# Side-chain swaps in a nanobody against a peptidyl-prolyl cis-trans isomerase

Target isomerase sequence: MTLTPDGLYYHDLALGTGEEAQLNDRVTIHYNGWHPDGTLFDSSVALEEPIQFVLGVREVILGWEVGIRGMKVGGRRILVIPPKLGYGSRGLPGVVPRNATLVFEVRLLDVRDQVLQSYRR

Starting nanobody sequence: QVQLVESGGGLVQAGGSLRLSCAASGSDISYASMGWYRQAPGKQRELVATIDFNDGTAYADSVKGRFTISRDNAKNTVYLQMNSLKPEDTAVYYCRHLFPGEGRLYDYWGQGTQVTVSS

Computed backbone of the complex, before any changes:
Amino acid sequence: MTLTPDGLYYHDLALGTGEEAQLNDRVTIHYNGWHPDGTLFDSSVALEEPIQFVLGVREVILGWEVGIRGMKVGGRRILVIPPKLGYGSRGLPGVVPRNATLVFEVRLLDVRDQVLQSYRR
Amino acid sequence: QVQLVESGGGLVQAGGSLRLSCAASGSDISYASMGWYRQAPGKQRELVATIDFNDGTAYADSVKGRFTISRDNAKNTVYLQMNSLKPEDTAVYYCRHLFPGEGRLYDYWGQGTQVTVSS
């Protein structure tokens, strides 16, 4: 596991060979998320619908912004996200406990060079 | 089901101010990332401002210092205070609810509210 300055741990399961995800890029990912006890609480894979968002504009939890930055397309990464980069002391009622550390597996599917003023539906 | 209803748009002279509201139902916005986006005729929709559930904010460079995003969790409502308005700010403004980390939901958009800034 590698520790980032922000307090996130990560481990690459597979290194990608494609475009690298950078600040302000639009990324497309699949992910699985687990409670601290190993129970799956969220999955785009189960819904068969990847998600898209722009890095660095607070569309997602900070742990994803920190942890996905620097991945390359085709990569798979485990993120261990401390509460301060996740859902904090409040948690997410019925889904994420208070002060929870979260585990995500992220698969980076696509990277588009995207300026903040450009969104397509 | 999450629903977002924008209000507060209208016609205003350059240099004026407007406050947009986005009332949400079907989701507690205190756990969501919320945002304002705008689309002018013939242009792509662009980000204006975001606020995450820890009240961290981000703004487009074109609106920094003039616009402020905020929320009132008790009213389940997100606001965009727009000051020093310019004709270039003319657009339909959309509220967005983005909630990664729940397995059933990723994006909701409001219907939009028109802002027109006359010179």
């Amino acid at each position: 596991m590698t520790l980032t300055p922000d307090g996130l741990y990560y481990h690459d399961l597979a290194l990608g060979t494609g475009e690298e995800a950078q600040l302000n890029d639009r990324v497309t990912i699949h992910y699985n998320g687990w409670h601290p006890d190993g129970t799956l609480f969220d999955s785009s894979v189960a819904l068969e619908e990847p998600i898209q968002f722009v890095l660095g504009v607070r569309e997602v939890i900070l742990g994803w912004e920190v942890g996905i930055r620097g991945m390359k397309v085709g990569g798979r990464r485990i993120l261990v996200i401390p509460p301060k980069l996740g859902y904090g002391s409040r948690g997410l009622p019925g889904v994420v406990p208070r002060n929870a550390t979260l585990v995500f597996e992220v698969r980076l599917l696509d990277v588009r060079d995207q300026v903040l003023q450009s969104y397509r539906r | 089901q999450v629903q977002l209803v924008e209000s507060g748009g209208g016609l205003v002279q350059a240099g004026g101010s407007l406050r947009l509201s986005c009332a949400a139902s079907g989701s507690d916005i205190s756990y969501a990332s919320m945002g304002w986006y705008r689309q002018a005729p013939g242009k792509q929709r662009e980000l204006v401002a975001t606020i995450d559930f820890n009240d961290g904010t981000a703004y487009a460079d074109s609106v920094k210092g003039r616009f402020t995003i905020s929320r009132d969790n008790a009213k389940n409502t997100v606001y965009l205070q727009m000051n020093s308005l310019k004709p270039e700010d003319t657009a339909v403004y959309y509220c967005r609810h983005l909630f990664p980390g729940e397995g059933r939901l990723y994006d909701y958009w409001g219907q939009g509210t028109q802002v027109t800034v006359s010179s």

The site consists largely of target loops, one bearing V57, R58 and E59 and another R90, L92, P93 and V95. It also includes the target's aromatic Y31, W64 and Y87 and its tail around Y119. Numbering is sequential along each chain and follows no antibody scheme.

All structures and effects are computed, and none is confirmed by experiment. Each design is made from and compared with the working design, the best so far, which is initially the starting nanobody.

## The binder's CDRs and the target's R58 and R90 loops

Design 1 combines S30→A in CDR1 with A58→G in CDR2, and the predicted effect is negative. Binder S30 hydrogen-bonds to target R90 through both backbone and side chain, while A58 rests against target V57. Losing a hydroxyl and a methyl may weaken these contacts, but the variant cannot be placed reliably.

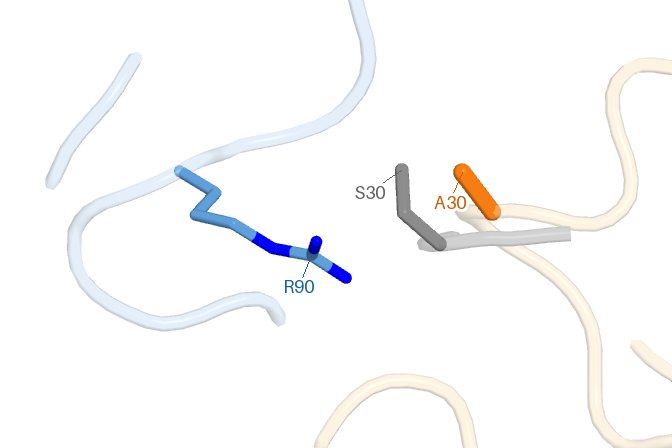
S30→A beside target R90, with the old side chain gray, the new one orange and target residues blue. Dashes in these pictures mark polar contacts in a single prediction; the text goes by what most predictions agree on, which may be fewer bonds.

Design 2, with S33→D in CDR1 and R96→I in CDR3, is a far poorer predicted binder. Binder S33 hydrogen-bonds to the backbone of target R58 and lies against target E59, the salt-bridge partner of binder R96. The new pose is uncertain, but adding an acid beside that glutamate while removing its countercharge plausibly causes repulsion.

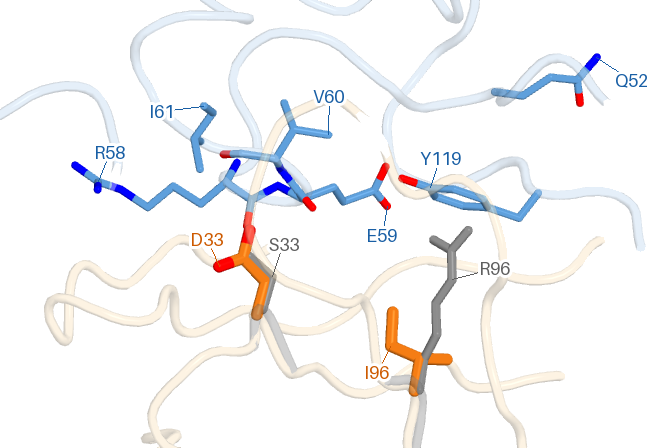
S33→D and R96→I near target R58, E59 and Y119.

Design 3 carries L98→D and F99→I in CDR3 and is expected to be a weaker binder. The original leucine meets target E59, and the phenylalanine meets target L92. No dependable pose emerges, although aspartate would again put like charges together, and isoleucine may cover the target leucine less well.

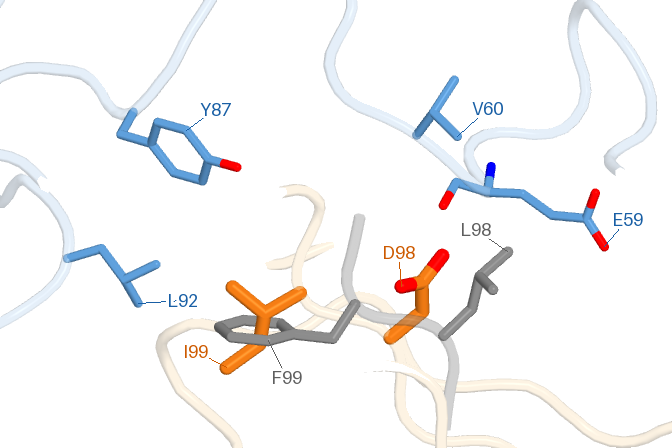
L98→D and F99→I with target E59, V60, Y87 and L92.

For design 4, L98→W and F99→E, the predicted effect is negative. Tryptophan may crowd target E59, and glutamate is an unlikely partner for the nonpolar target L92. With the new contacts unresolved, either swap could be responsible.

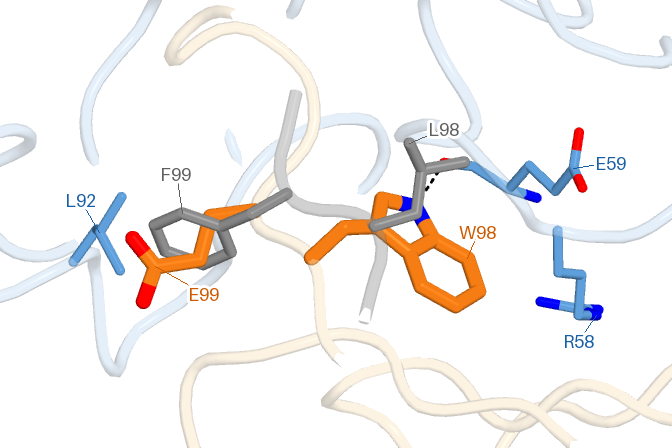
L98→W and F99→E with target R58, E59 and L92.

Design 5 pairs F99→H with G101→K and leaves predicted binding about unchanged. Histidine keeps the contact with target L92, suggesting that another ring can serve here. Binder G101 only grazes the target, and lysine finds no lasting partner. Packing appears elsewhere, including binder R96 against target Y119, but the starting nanobody remains the working design.

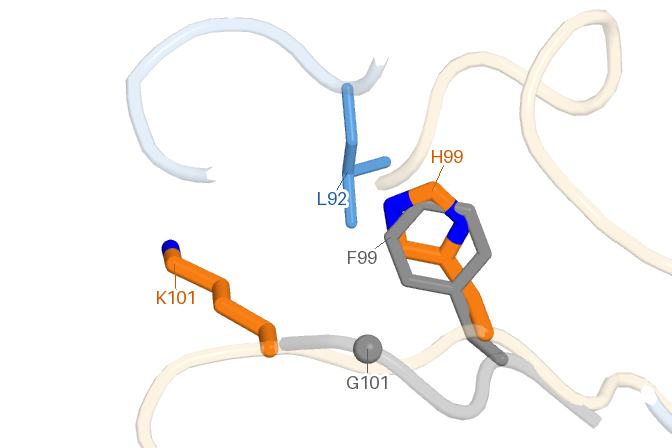
F99→H and G101→K with target L92.

With Y31→N in CDR1 and D52→E in CDR2, design 6 is expected to be a much weaker binder. Binder Y31 lies across target R90, L92 and P93, and D52 forms a salt bridge with target R58. The variant has no trustworthy pose. Asparagine probably covers less surface, and glutamate, though equally charged, may be too long.

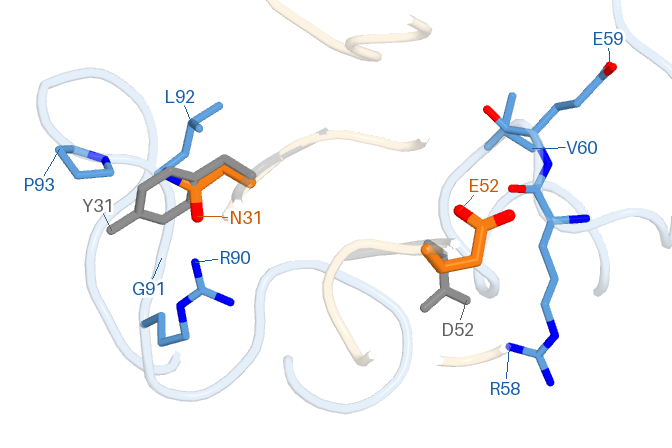
Y31→N and D52→E near target R58, R90, L92 and P93.

## Around target Y87, L47 and the charged loops

Design 7 introduces F53→L in CDR2 and R104→V in CDR3, with a roughly neutral predicted effect. Binder F53 rests on target Y87 and makes a backbone hydrogen bond to target R90, whereas leucine only skims both. Valine settles against target L47, which the arginine hardly reaches. Loss and gain may cancel, and neither swap is kept.

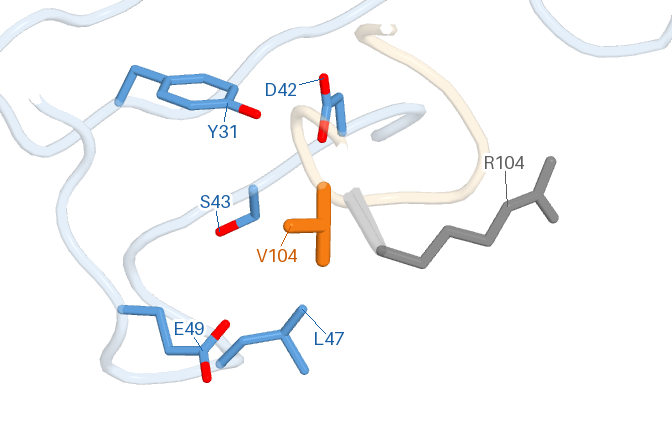
R104→V near target D42, S43, L47 and E49.

Design 8, Y31→F with F53→I, is a comparable predicted binder and is not carried forward. Phenylalanine preserves the packing against target R90, L92 and P93, so the tyrosine hydroxyl appears dispensable. Binder I53 makes no persistent contact, but A58 gains packing against target R58, and the G103 backbone hydrogen-bonds to target Y31.

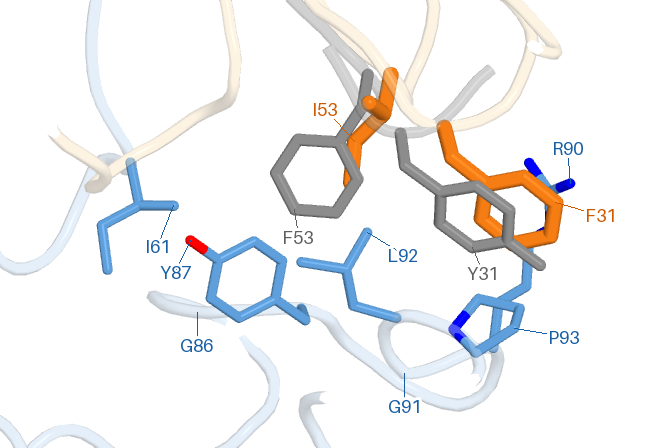
Y31→F and F53→I with target Y87, R90, L92 and P93.

In design 9, S33→D accompanies Y106→F in CDR3, and the predicted effect is strongly negative. Binder Y106 has no stable contact to lose, whereas S33 sits against target E59. The new pose is unreliable, but the parallel with design 2 casts suspicion on the aspartate without isolating it.

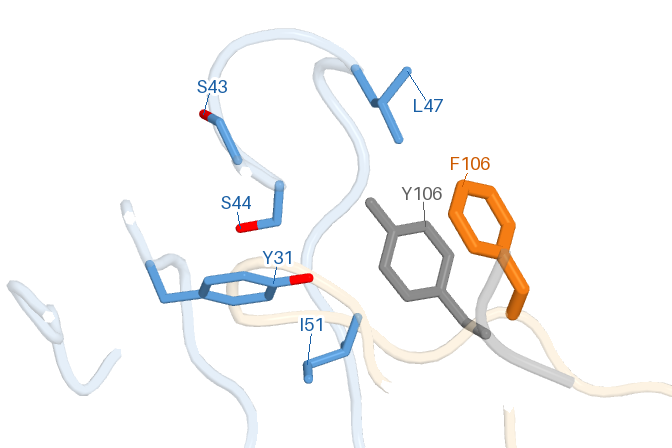
Y106→F with target Y31, S43, S44, L47 and I51.

Y31→I and R96→H make design 10 a poorer predicted binder. Isoleucine lacks the flat ring that spans the target's R90 loop, and the shorter, mostly neutral histidine is unlikely to maintain the salt bridge to target E59. Both explanations are inferences, since the variant's placement is uncertain.

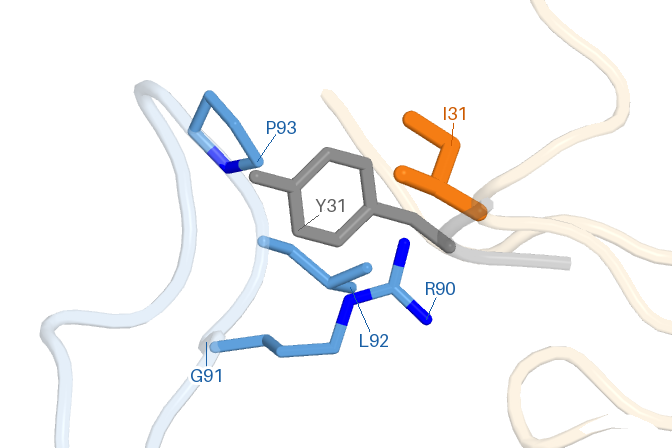
Y31→I beside target R90, G91, L92 and P93.

Design 11 has D52→Y and R96→E and is expected to be a far weaker binder. The original residues pair with the adjacent opposite charges of target R58 and E59. No clear pose results, but tyrosine cannot form the first salt bridge, and glutamate probably turns the second into a repulsion.

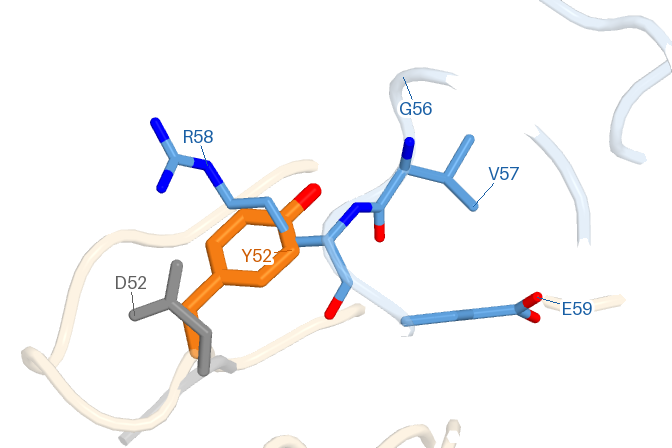
D52→Y beside target G56, V57, R58 and E59.

Design 12 combines Y31→F with R104→H, and predicted binding is essentially level. Phenylalanine again retains the tyrosine's packing. Histidine, like valine earlier, lies against target L47 with no evident net benefit, and the working design stays as it is.

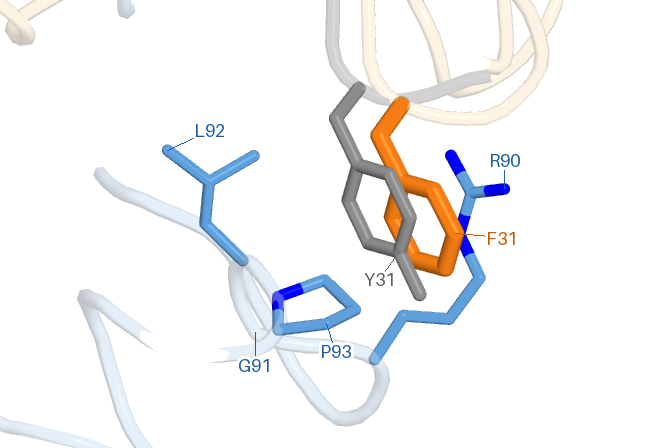
Y31→F beside target R90, G91, L92 and P93.

For design 13, Y31→E and R96→G, the predicted effect is sharply negative. The binder gives up both its ring against the target's R90 loop and its charged partner for target E59. These losses probably account for the result, although the new contacts cannot be assigned.

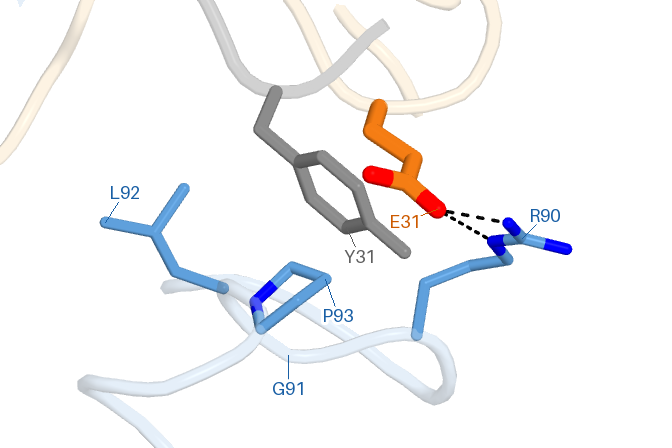
Y31→E beside target R90, G91, L92 and P93.

Design 14, with S30→R and F53→I, is a far better predicted binder and becomes the working design. The pose shifts, and binder R30 lies against target R90 in place of serine's hydrogen bonds. Arginines can stack despite their like charges, which may explain why this is tolerated. Binder I53 now keeps the packing against target Y87 and the backbone bond to target R90, and framework R45 and W109 gain packing against target Y119. Because F53→I also occurs in the neutral design 8, the gain may depend on R30 or on the combination.

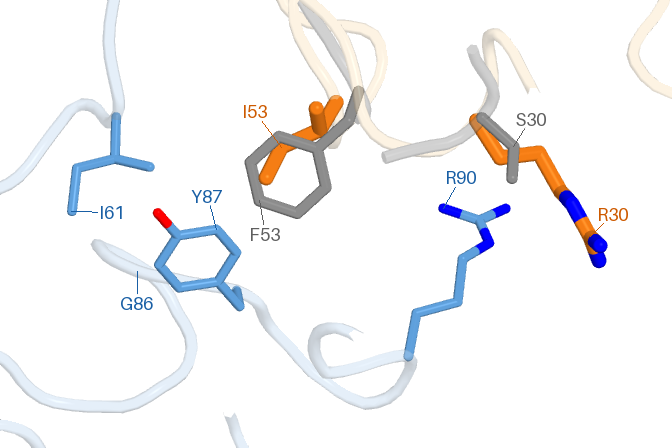
S30→R and F53→I with target I61, G86, Y87 and R90.

## CDR3 and the surface around target W64 and V95

Design 15 adds P100→L and G101→R and is expected to be a much stronger binder. In the shifted pose, binder P100 only brushes target Y87, and G101 scarcely meets target Y31 and D42. Leucine reaches target Y31 and W64, whose rings suit a nonpolar side chain, while arginine lies along target V95. This packing apparently outweighs the loss of hydrogen bonds from binder S33 and Y37 to target E59. The two swaps cannot be credited separately, and both enter the working design.

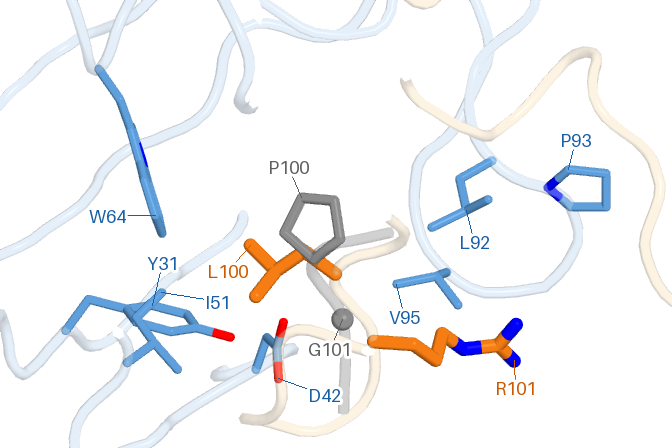
P100→L and G101→R among target Y31, D42, W64 and V95.

With Y31→Q and L98→V, design 16 is a poorer predicted binder. Glutamine retains contact with target L92 but loses R90 and P93, and the shorter valine hardly reaches target E59. Binder R101 also leaves target V95, so reduced packing is the likely cause.

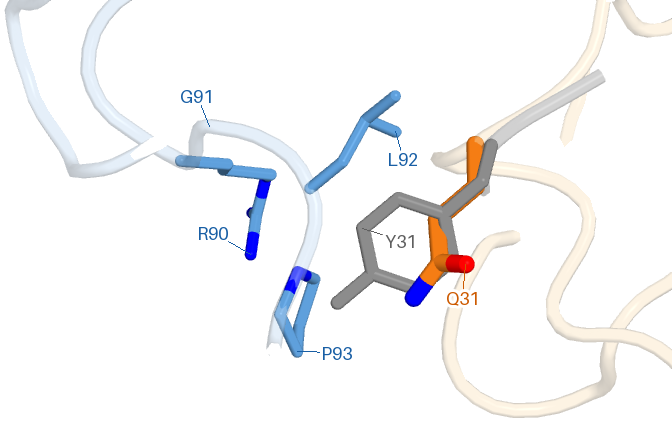
Y31→Q beside target R90, G91, L92 and P93.

Design 17 carries L100→I and G103→S, and the predicted effect is strongly negative. Isoleucine stays against target W64 but trades target Y31 for I51. Serine keeps the backbone bond to target D42 and adds contacts with target S43 and S44, but loses the bond to target Y31. Binder R101, E102 and R104 also lose contacts with target V95, D42 and L47, respectively. Altered branching, a side chain in place of glycine, or both may therefore disturb the whole loop.

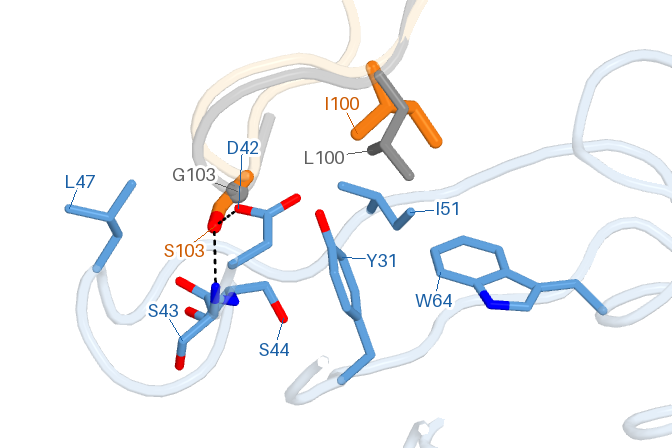
L100→I and G103→S among target Y31, D42, S43, I51 and W64.

## The whole interface

Design 15 is the best overall and a far better predicted binder than the starting nanobody. It carries S30→R, F53→I, P100→L and G101→R, and its interface is modelled with confidence.

Its sequence is: QVQLVESGGGLVQAGGSLRLSCAASGSDIRYASMGWYRQAPGKQRELVATIDINDGTAYADSVKGRFTISRDNAKNTVYLQMNSLKPEDTAVYYCRHLFLREGRLYDYWGQGTQVTVSS

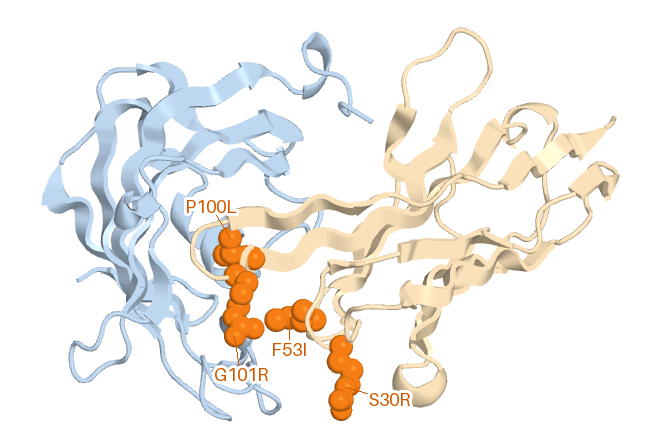
The whole complex, with the target pale blue, the binder pale orange and side chains that differ from the start as orange spheres.

The predictions favor a binder that matches target R58 and E59 with D52 and R96, supported by a small, neutral S33 and by L98. Against the target's R90 loop they favor rings at binder positions 31 (tyrosine or phenylalanine) and 99 (phenylalanine or histidine), together with the R30 and I53 pair. In CDR3 they favor L100 against target Y31 and W64, R101 against target V95, and glycine at 103, while position 104 appears tolerant.

They disfavor designs that put an acid near target E59, replace either D52 or R96 of the binder, remove the ring at binder position 31, or combine I100 with S103. Because all swaps come in pairs, each preference at a single position remains an inference.